Nanobody replacements at the surface of TusB

The binder covers a patch of TusB where a loop carrying exposed hydrophobic side chains runs beside short helices, with polar and charged residues around the rim. TusB is a subunit of a bacterial sulfurtransferase complex, and the binder is a nanobody of 122 residues. All structures and binding effects described here come from computation, and none is an experimental finding.

Target sequence: MLHTVNKSPFLNQTLKHCLGRIQSGDSVLLLEDGVYAALSSQPWAMLMNPSHQYYAIKADVEARGLGEDKLLSHITLIDYEQFVELSTEHSTVQSWY

Starting nanobody: QVQLQESGGGLVQAGGSLRLSCAASGTISRIIFMGWYRQAPGKERELVAGIINDGILEYADSVKGRFTISRDNAKNTVYLQMNSLKPEDTAVYYCAVTLVSLSDPYDWDPYWGQGTQVTVSS

The two are predicted to dock like this:
């Protein structure tokens, strides 16, 4: 299953809910304000278990001024074309908003 | 146990200035976000400006160069200086503050102010 998170973890509980339901073999895509979940200095960093696959939309990261040095090392930056490919590689997509 | 006191809104002519303040009080742990959102009639609440504890500043494109966010950590207070105001800036402005939980350092909670009206007349 591919999980997508587009709401800021600072002001929304969707990241917590998503991480509570994630299972082995699942991936997480962060987009829009959800890319703040990739910050390595925040309390949620310890909940972002590196045994799962995490992706973030590069354009959304850059638009928010998030340098790669501020991100968790196990986050893979992708473009929207790669997002479409990623979504076809999973049997289901769950949006968290 | 956290209360946000907003101030500084009101009516102003286009081209004018206002300064919003928001003071966080009560049981204050580590603050990881302080900022301002706004909501115009019939529109969704949108980010105006924010400060992340990592030193990252965020501004909506529509306010860049006109609005400046700042904070006083000793007073747990965030400020929004709004210059060159336009009628399109008319909205209710909400302070938002996010704190790390006192009982769990891996948990966090957002808090919202009651809102303050900003009206920019042409």
């Amino acid at each position: 299953m591919l999980h997508t998170v587009n709401k800021s973890p600072f002001l929304n509980q969707t990241l917590k809910h998503c991480l509570g339901r994630i299972q082995s073999g699942d991936s997480v895509l962060l987009l829009e304000d959800g890319v703040y979940a990739a910050l390595s200095s925040q309390p949620w960093a310890m909940l972002m278990n590196p045994s799962h696959q995490y992706y973030a939309i590069k354009a959304d990261v850059e638009a928010r001024g998030l340098g790669e040095d501020k991100l968790l090392s196990h986050i893979t930056l992708i473009d929207y074309e790669q997002f479409v490919e990623l979504s076809t590689e999973h049997s289901t997509v769950q949006s968290w908003y | 146990q956290v209360q946000l006191q907003e101030s500084g809104g009101g009516l102003v002519q286009a081209g004018g200035s206002l300064r919003l303040s928001c003071a966080a009080s009560g049981t204050i742990s580590r603050i990881i976000f302080m900022g301002w959102y706004r909501q115009a009639p019939g529109k969704e609440r949108e980010l105006v400006a924010g400060i992340i504890n990592d030193g990252i500043l965020e501004y909506a494109d529509s306010v860049k160069g006109r609005f400046t966010i700042s904070r006083d950590n000793a007073k747990n207070t965030v400020y929004l200086q709004m210059n060159s105001l336009k009628p399109e800036d008319t909205a209710v402005y909400y302070c938002a503050v996010t704190l790390v939980s006192l009982s769990d350092p891996y948990d966090w909670d957002p808090y919202w102010g009651q809102g303050t009206q900003v009206t920019v007349s042409s």

Numbering runs sequentially along each chain and follows no antibody scheme. The nanobody begins with its three binding loops, CDR1, CDR2 and CDR3, and part of its framework against the target. Each mutant is made from the best design so far and compared with it.

Mutant 1. What happens when threonine 98 changes to serine and valine 100 to leucine, both in CDR3?

Result: The mutant is predicted to bind far more weakly, and the starting design stays. Thr98 rests against target Phe10 and hydrogen bonds to its backbone, while Val100 grazes target Pro43. Serine loses a methyl group and leucine adds bulk, but the mutant has no reliable modelled position, so the cause is unclear.

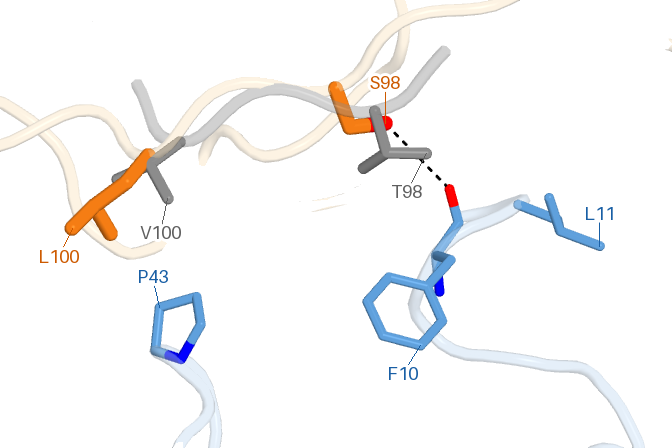
Threonine 98 to serine and valine 100 to leucine near target Phe10, Leu11 and Pro43, with old side chains gray, new ones orange and target residues blue. These views use one predicted model apiece and draw its polar contacts as dashes; the text counts only contacts that most of the models share.

Mutant 2. What is the effect of alanine 96 to valine, at the base of CDR3?

Result: Predicted affinity increases, and Val96 is carried forward. Both side chains contact target Leu11, and valine's extra carbons probably fill the space beside it more fully. Elsewhere, binder Asp109 gains a hydrogen bond to target Gln13, and binder Trp108 loses contact with target Leu15.

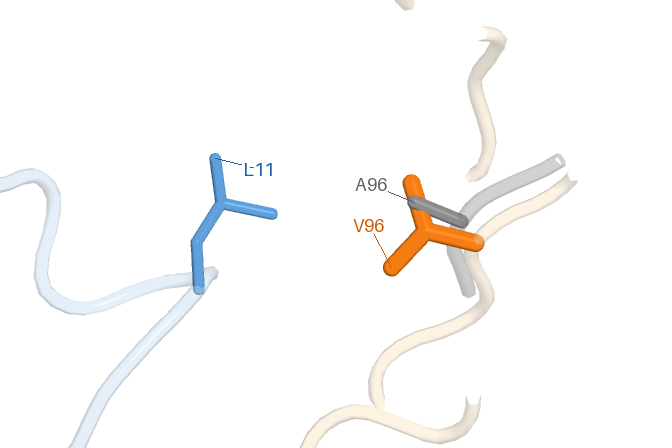
Alanine 96 to valine beside target Leu11.

Mutant 3. How does the design respond to isoleucine 52 to threonine in CDR2, with threonine 98 to serine and tyrosine 106 to threonine in CDR3?

Result: The set is predicted to be harmless, without a clear gain, and is not kept. Thr52 retains target Phe10 but loses Tyr36. Ser98 keeps the hydrogen bond to target Phe10 without the packing, and Thr106 meets target Met46 and Leu47 as tyrosine does. New contacts, from binder Asp54 to target Gln42 and binder Ile56 to target Leu39, may offset the losses. Serine at 98 can therefore be accommodated, at least in this company.

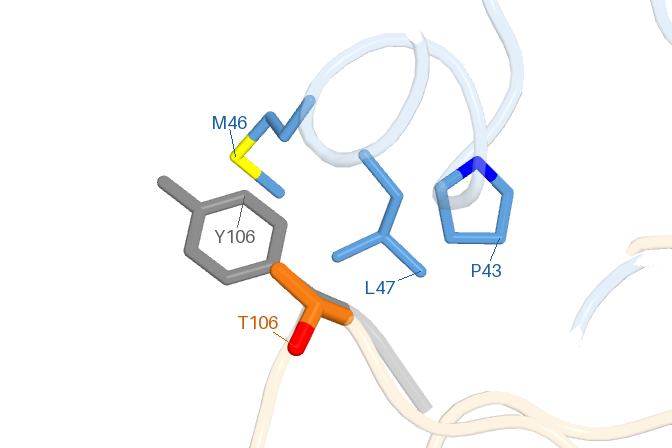
Tyrosine 106 to threonine near target Pro43, Met46 and Leu47.

Mutant 4. What follows from asparagine 53 to threonine in CDR2, plus proline 105 to tyrosine and proline 110 to leucine in CDR3?

Result: These replacements are expected to reduce affinity sharply and are dropped. Asn53 hydrogen bonds to target Gln42, Pro105 brushes target Pro43, and Pro110 lies against target Leu11. The mutant cannot be placed with confidence. Prolines restrict the backbone, so removing both may loosen CDR3, although the lost asparagine could also matter.

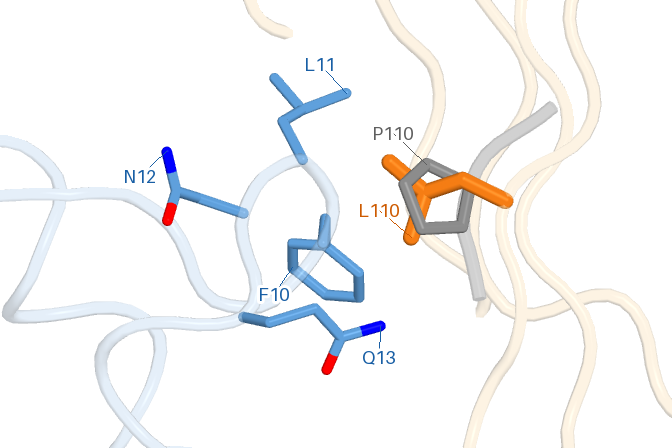
Proline 110 to leucine near target Phe10, Leu11, Asn12 and Gln13.

Mutant 5. What comes of aspartate 107 to proline and tryptophan 108 to isoleucine in CDR3?

Result: The pair is predicted to diminish binding and is set aside. Asp107 forms a salt bridge with target Lys16, whereas Pro107 contacts target Trp44 and makes a backbone hydrogen bond to Gln13. Trp108 hydrogen bonds to the backbone of target Pro9 and nestles among Pro9, Lys16, Pro43, Trp44 and Leu47; Ile108 only skims Gln13. Neighbouring contacts rearrange, apparently without making up for the missing charge and ring.

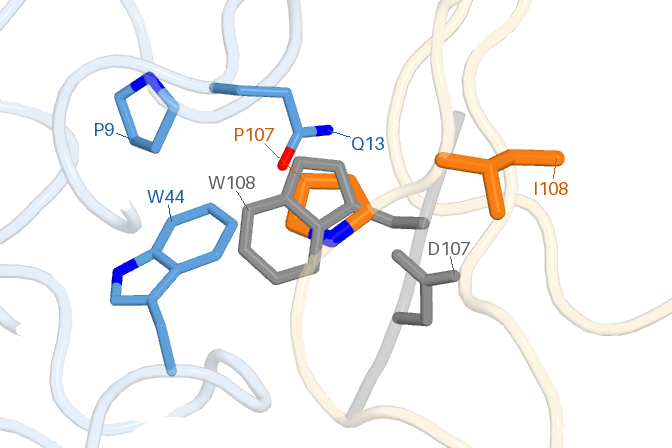
Tryptophan 108 to isoleucine and aspartate 107 to proline near target Pro9, Gln13 and Trp44, with the old binder laid onto the new pose.

Mutant 6. What does aspartate 109 to phenylalanine do in CDR3?

Result: Predicted affinity is about unchanged, and Asp109 stays. Its hydrogen bond to target Gln13 gives way to a glancing contact from the ring. That bond seems dispensable, perhaps because water competes for it.

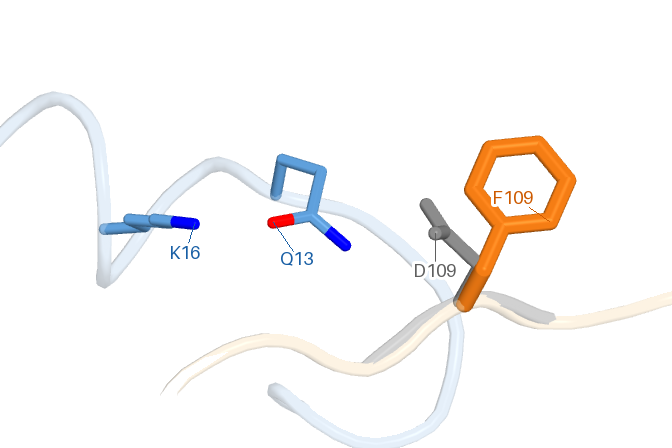
Aspartate 109 to phenylalanine near target Gln13 and Lys16.

Mutant 7. What if tyrosine 106 and proline 110, both in CDR3, each change to leucine?

Result: A large loss of binding is predicted, so neither is kept. Tyr106 covers target Met46 and Leu47, and Pro110 meets target Leu11; no dependable complex emerges for the mutant. Leucine at 110 is shared with mutant 4, which casts suspicion on losing this proline, though neither mutant isolates it.

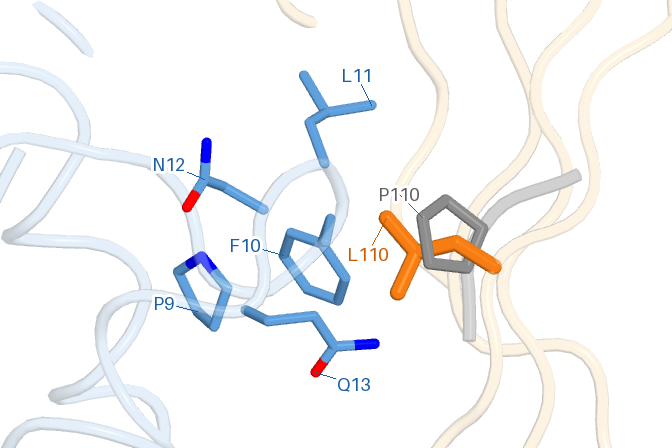
Proline 110 to leucine beside target Pro9, Phe10, Leu11, Asn12 and Gln13.

Mutant 8. How do phenylalanine 33 to serine in CDR1, and aspartate 54 to alanine and isoleucine 56 to threonine in CDR2, affect the design?

Result: Together they are predicted to be very harmful and are discarded. Phe33 presses on target Phe10 and Leu11, Ile56 on target Leu66 and Lys70, and Asp54 hardly reaches target Ser41 and Gln42. The mutant's position is uncertain, but trading hydrophobic side chains for smaller polar ones plausibly strips away useful packing.

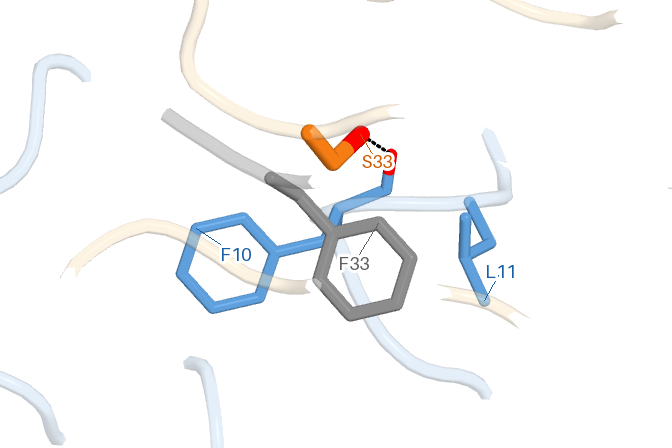
Phenylalanine 33 to serine beside target Phe10 and Leu11.

Mutant 9. What is the outcome of threonine 98 to tryptophan with tryptophan 108 to glutamine in CDR3?

Result: Predicted affinity decreases steeply, and the pair is dropped. No convincing binding arrangement remains. Tryptophan may be too large where Thr98 meets the backbone of target Phe10, while glutamine lacks the broad ring that Trp108 sets between target Pro9 and Trp44. Either could be responsible.

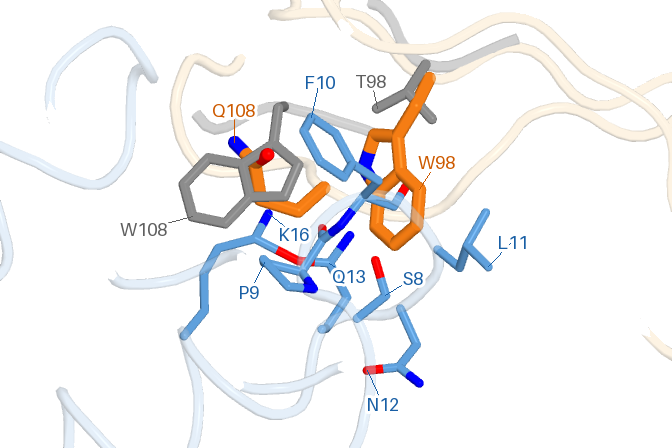
Tryptophan 108 to glutamine and threonine 98 to tryptophan near target Ser8 through Gln13 and Lys16, with the mutant laid onto the earlier design's pose.

Mutant 10. What happens with leucine 57 to isoleucine and glutamate 58 to arginine in CDR2, plus tyrosine 106 to threonine in CDR3?

Result: This mutant is predicted to bind more tightly and becomes the best design so far, with all three replacements. Glu58 hydrogen bonds to and lies against target Tyr36. Arg58 instead forms a salt bridge with target Asp33 and rests on target Arg64, despite their like charges. Position 57 makes no lasting contact either way, and Thr106 keeps target Met46 but loses Leu47. The salt bridge is a plausible source of the gain, though it is not tested alone.

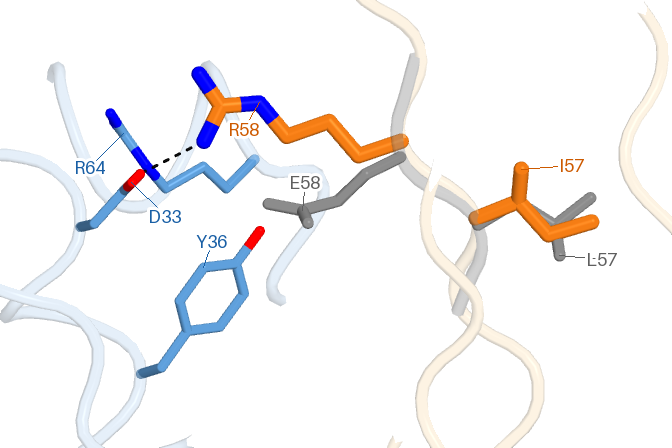
Glutamate 58 to arginine and leucine 57 to isoleucine near target Asp33, Tyr36 and Arg64.

Mutant 11. What about phenylalanine 33 to valine in CDR1 and aspartate 54 to serine in CDR2?

Result: Binding is predicted to be much weaker, and neither is retained. The mutant has no trustworthy placement. Asp54 only brushes target Ser41 and Lys70, so the likelier cause is losing the ring against target Phe10 and Leu11, as in mutant 8. Both mutants also change position 54, however.

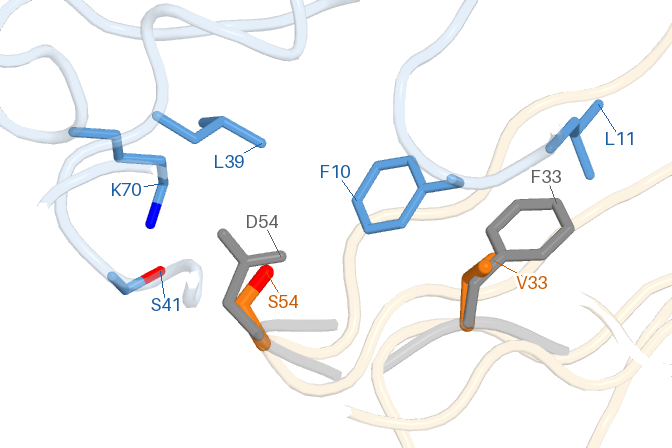
Phenylalanine 33 to valine and aspartate 54 to serine near target Phe10, Leu11, Leu39, Ser41 and Lys70, with the mutant laid onto the earlier design's pose.

Mutant 12. What does threonine 98 to phenylalanine do in CDR3?

Result: This single replacement is expected to reduce affinity greatly, and Thr98 stays. The complex can no longer be modelled confidently. Phenylalanine has no hydroxyl to offer the backbone of target Phe10, and its ring probably crowds the site, as tryptophan may in mutant 9.

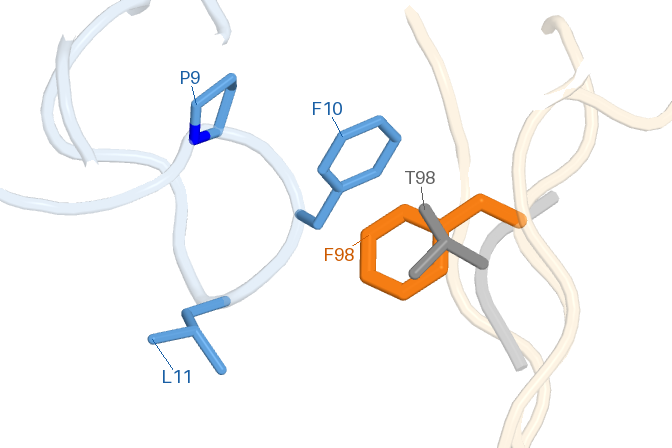
Threonine 98 to phenylalanine near target Pro9, Phe10 and Leu11.

Mutant 13. How does the design fare with phenylalanine 33 to tyrosine in CDR1, arginine 58 to tryptophan in CDR2 and valine 100 to threonine in CDR3?

Result: It is predicted to bind more weakly, and the set is dropped. Tyr33 preserves the contacts with target Phe10 and Leu11. Trp58 still leans on target Arg64 but cannot form the salt bridge with target Asp33, and Thr100 loosens the contact with target Pro43. These two losses offer the likeliest explanation.

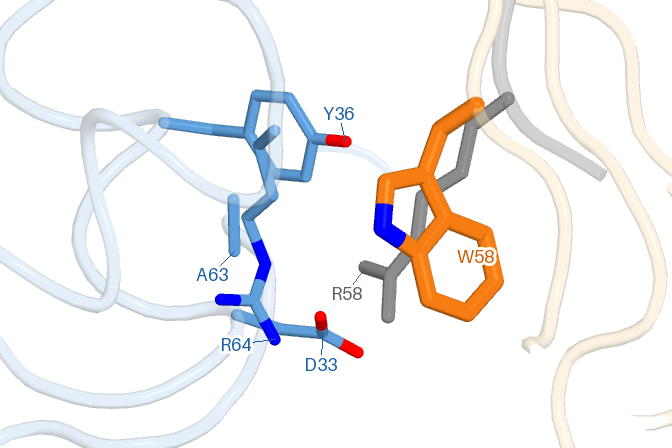
Arginine 58 to tryptophan near target Asp33, Tyr36, Ala63 and Arg64.

Mutant 14. What is the effect of isoleucine 52 to phenylalanine in CDR2?

Result: The replacement is predicted to be severely harmful, and Ile52 remains. Isoleucine fits against target Phe10 and Tyr36, whereas the mutant finds no credible position. Since the smaller threonine is tolerated in mutant 3, the ring is probably too bulky.

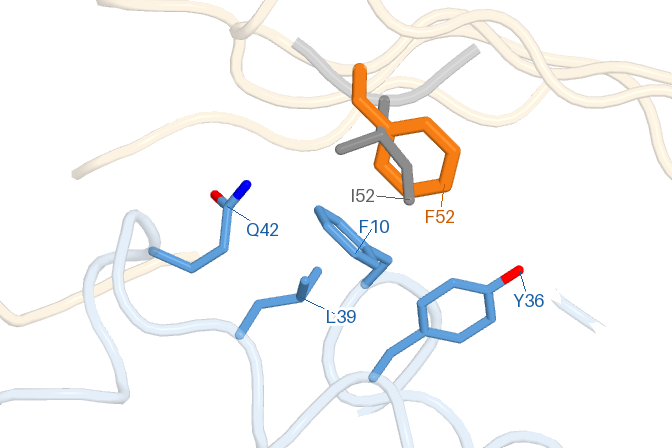
Isoleucine 52 to phenylalanine near target Phe10, Tyr36, Leu39 and Gln42.

Mutant 15. What follows from isoleucine 52 to leucine and aspartate 54 to leucine in CDR2, with valine 96 to isoleucine in CDR3?

Result: Predicted affinity decreases, so none is kept. Leu52 still meets target Phe10 and Tyr36, and Ile96 still meets target Leu11. Leu54 exchanges faint contacts with target Ser41 and Lys70 for packing on Leu39. Binder Ile32 also reaches target Trp44, and binder Arg58 hydrogen bonds to target Tyr36. These contacts do not explain the decline.

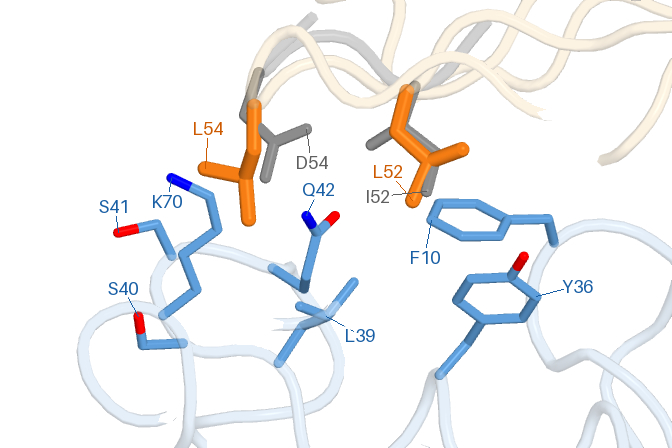
Isoleucine 52 to leucine and aspartate 54 to leucine near target Phe10, Tyr36, Leu39 through Gln42 and Lys70.

Mutant 16. What comes of isoleucine 32 to valine in CDR1, isoleucine 56 to tryptophan in CDR2 and aspartate 107 to phenylalanine in CDR3?

Result: The combination is predicted to diminish binding drastically and is discarded. Ile32 contacts target Phe10 and Pro43, Ile56 contacts target Leu66 and Lys70, and Asp107 pairs with target Lys16. Phenylalanine cannot supply that charge, but without a reliable structure the loss cannot be assigned to any one site.

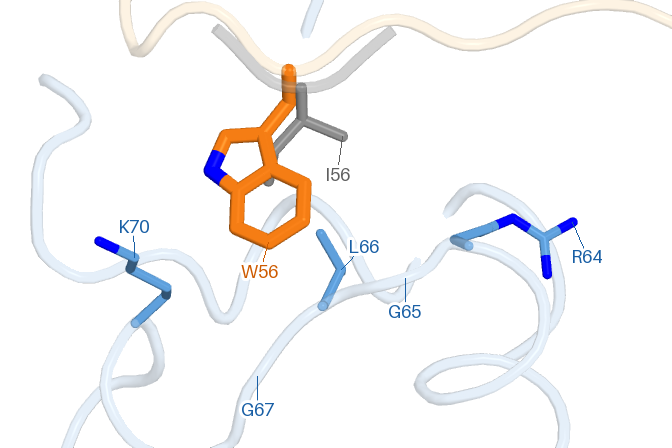
Isoleucine 56 to tryptophan near target Arg64, Gly65, Leu66, Gly67 and Lys70.

Mutant 17. What happens when isoleucine 32 changes to asparagine in CDR1?

Result: The mutant is predicted to bind far more weakly, and Ile32 stays. No secure placement is found. Asparagine is similar in size but polar, and probably suits the nonpolar faces of target Phe10 and Pro43 poorly.

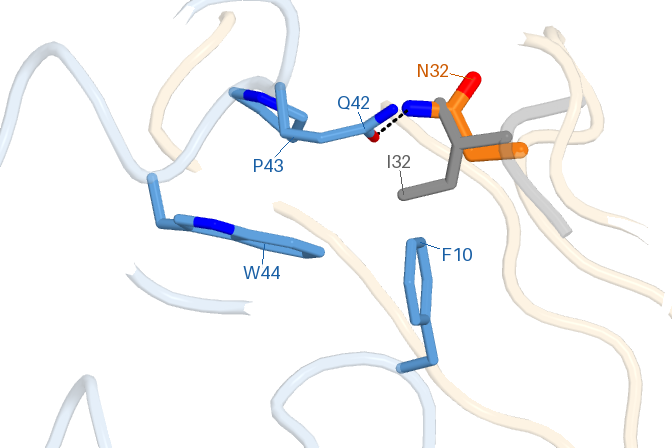
Isoleucine 32 to asparagine near target Phe10, Gln42, Pro43 and Trp44.

Mutant 18. What do phenylalanine 33 to tyrosine in CDR1 and valine 96 to methionine in CDR3 do together?

Result: They are predicted to boost binding, and both are kept. Tyr33 stays against target Phe10 but gives up Leu11, which Met96 contacts as valine does. Flexible methionine may fit around that leucine better, but the contacts do not establish this. Tyr33 also appears in mutant 13 and Ile96 in mutant 15, both predicted to be weaker, so neither the tyrosine nor extra size at 96 guarantees a gain.

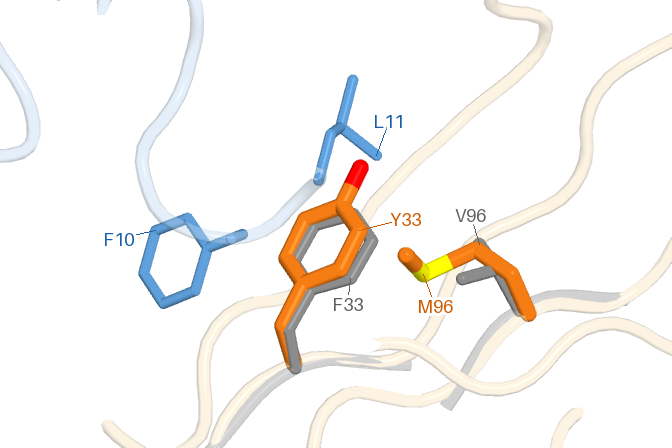
Phenylalanine 33 to tyrosine and valine 96 to methionine beside target Phe10 and Leu11.

Mutant 18 is the best design overall, carrying Tyr33, Ile57, Arg58, Met96 and Thr106. It is predicted to bind far more tightly than the starting nanobody, although confidence in its modelled interface is only moderate.

Final nanobody: QVQLQESGGGLVQAGGSLRLSCAASGTISRIIYMGWYRQAPGKERELVAGIINDGIIRYADSVKGRFTISRDNAKNTVYLQMNSLKPEDTAVYYCMVTLVSLSDPTDWDPYWGQGTQVTVSS

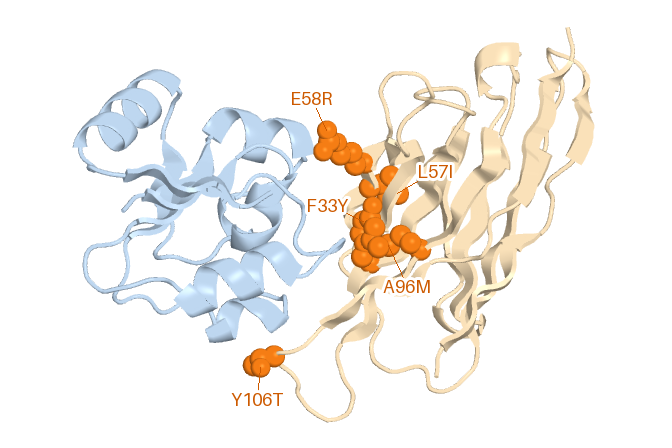
The whole final complex, with the target pale blue, the binder pale orange and side chains that differ from the start shown as orange spheres.

The predictions favor a binder that closely surrounds target Phe10 and Leu11. Around Phe10, they favor hydrophobic isoleucine at binder position 32, an aromatic ring at 33, a modest side chain at 52 and a small hydroxyl-bearing one at 98. Around Leu11, they favor valine over alanine at 96, or methionine paired with Tyr33, alongside binder Tyr37, Pro110 and Trp112.

Beyond that centre, the favored designs keep binder Trp108 between target Pro9 and Trp44, and match charges by setting binder Asp107 against target Lys16 and binder Arg58 against target Asp33, though none of these is tested alone. Binder positions 106 and 109 appear more forgiving. The clearest things to avoid, by these predictions, are bulky rings at 52 or 98 and polar asparagine at 32. Losing the ring at 33 or the proline at 110 also looks risky, on the less direct evidence of combined replacements.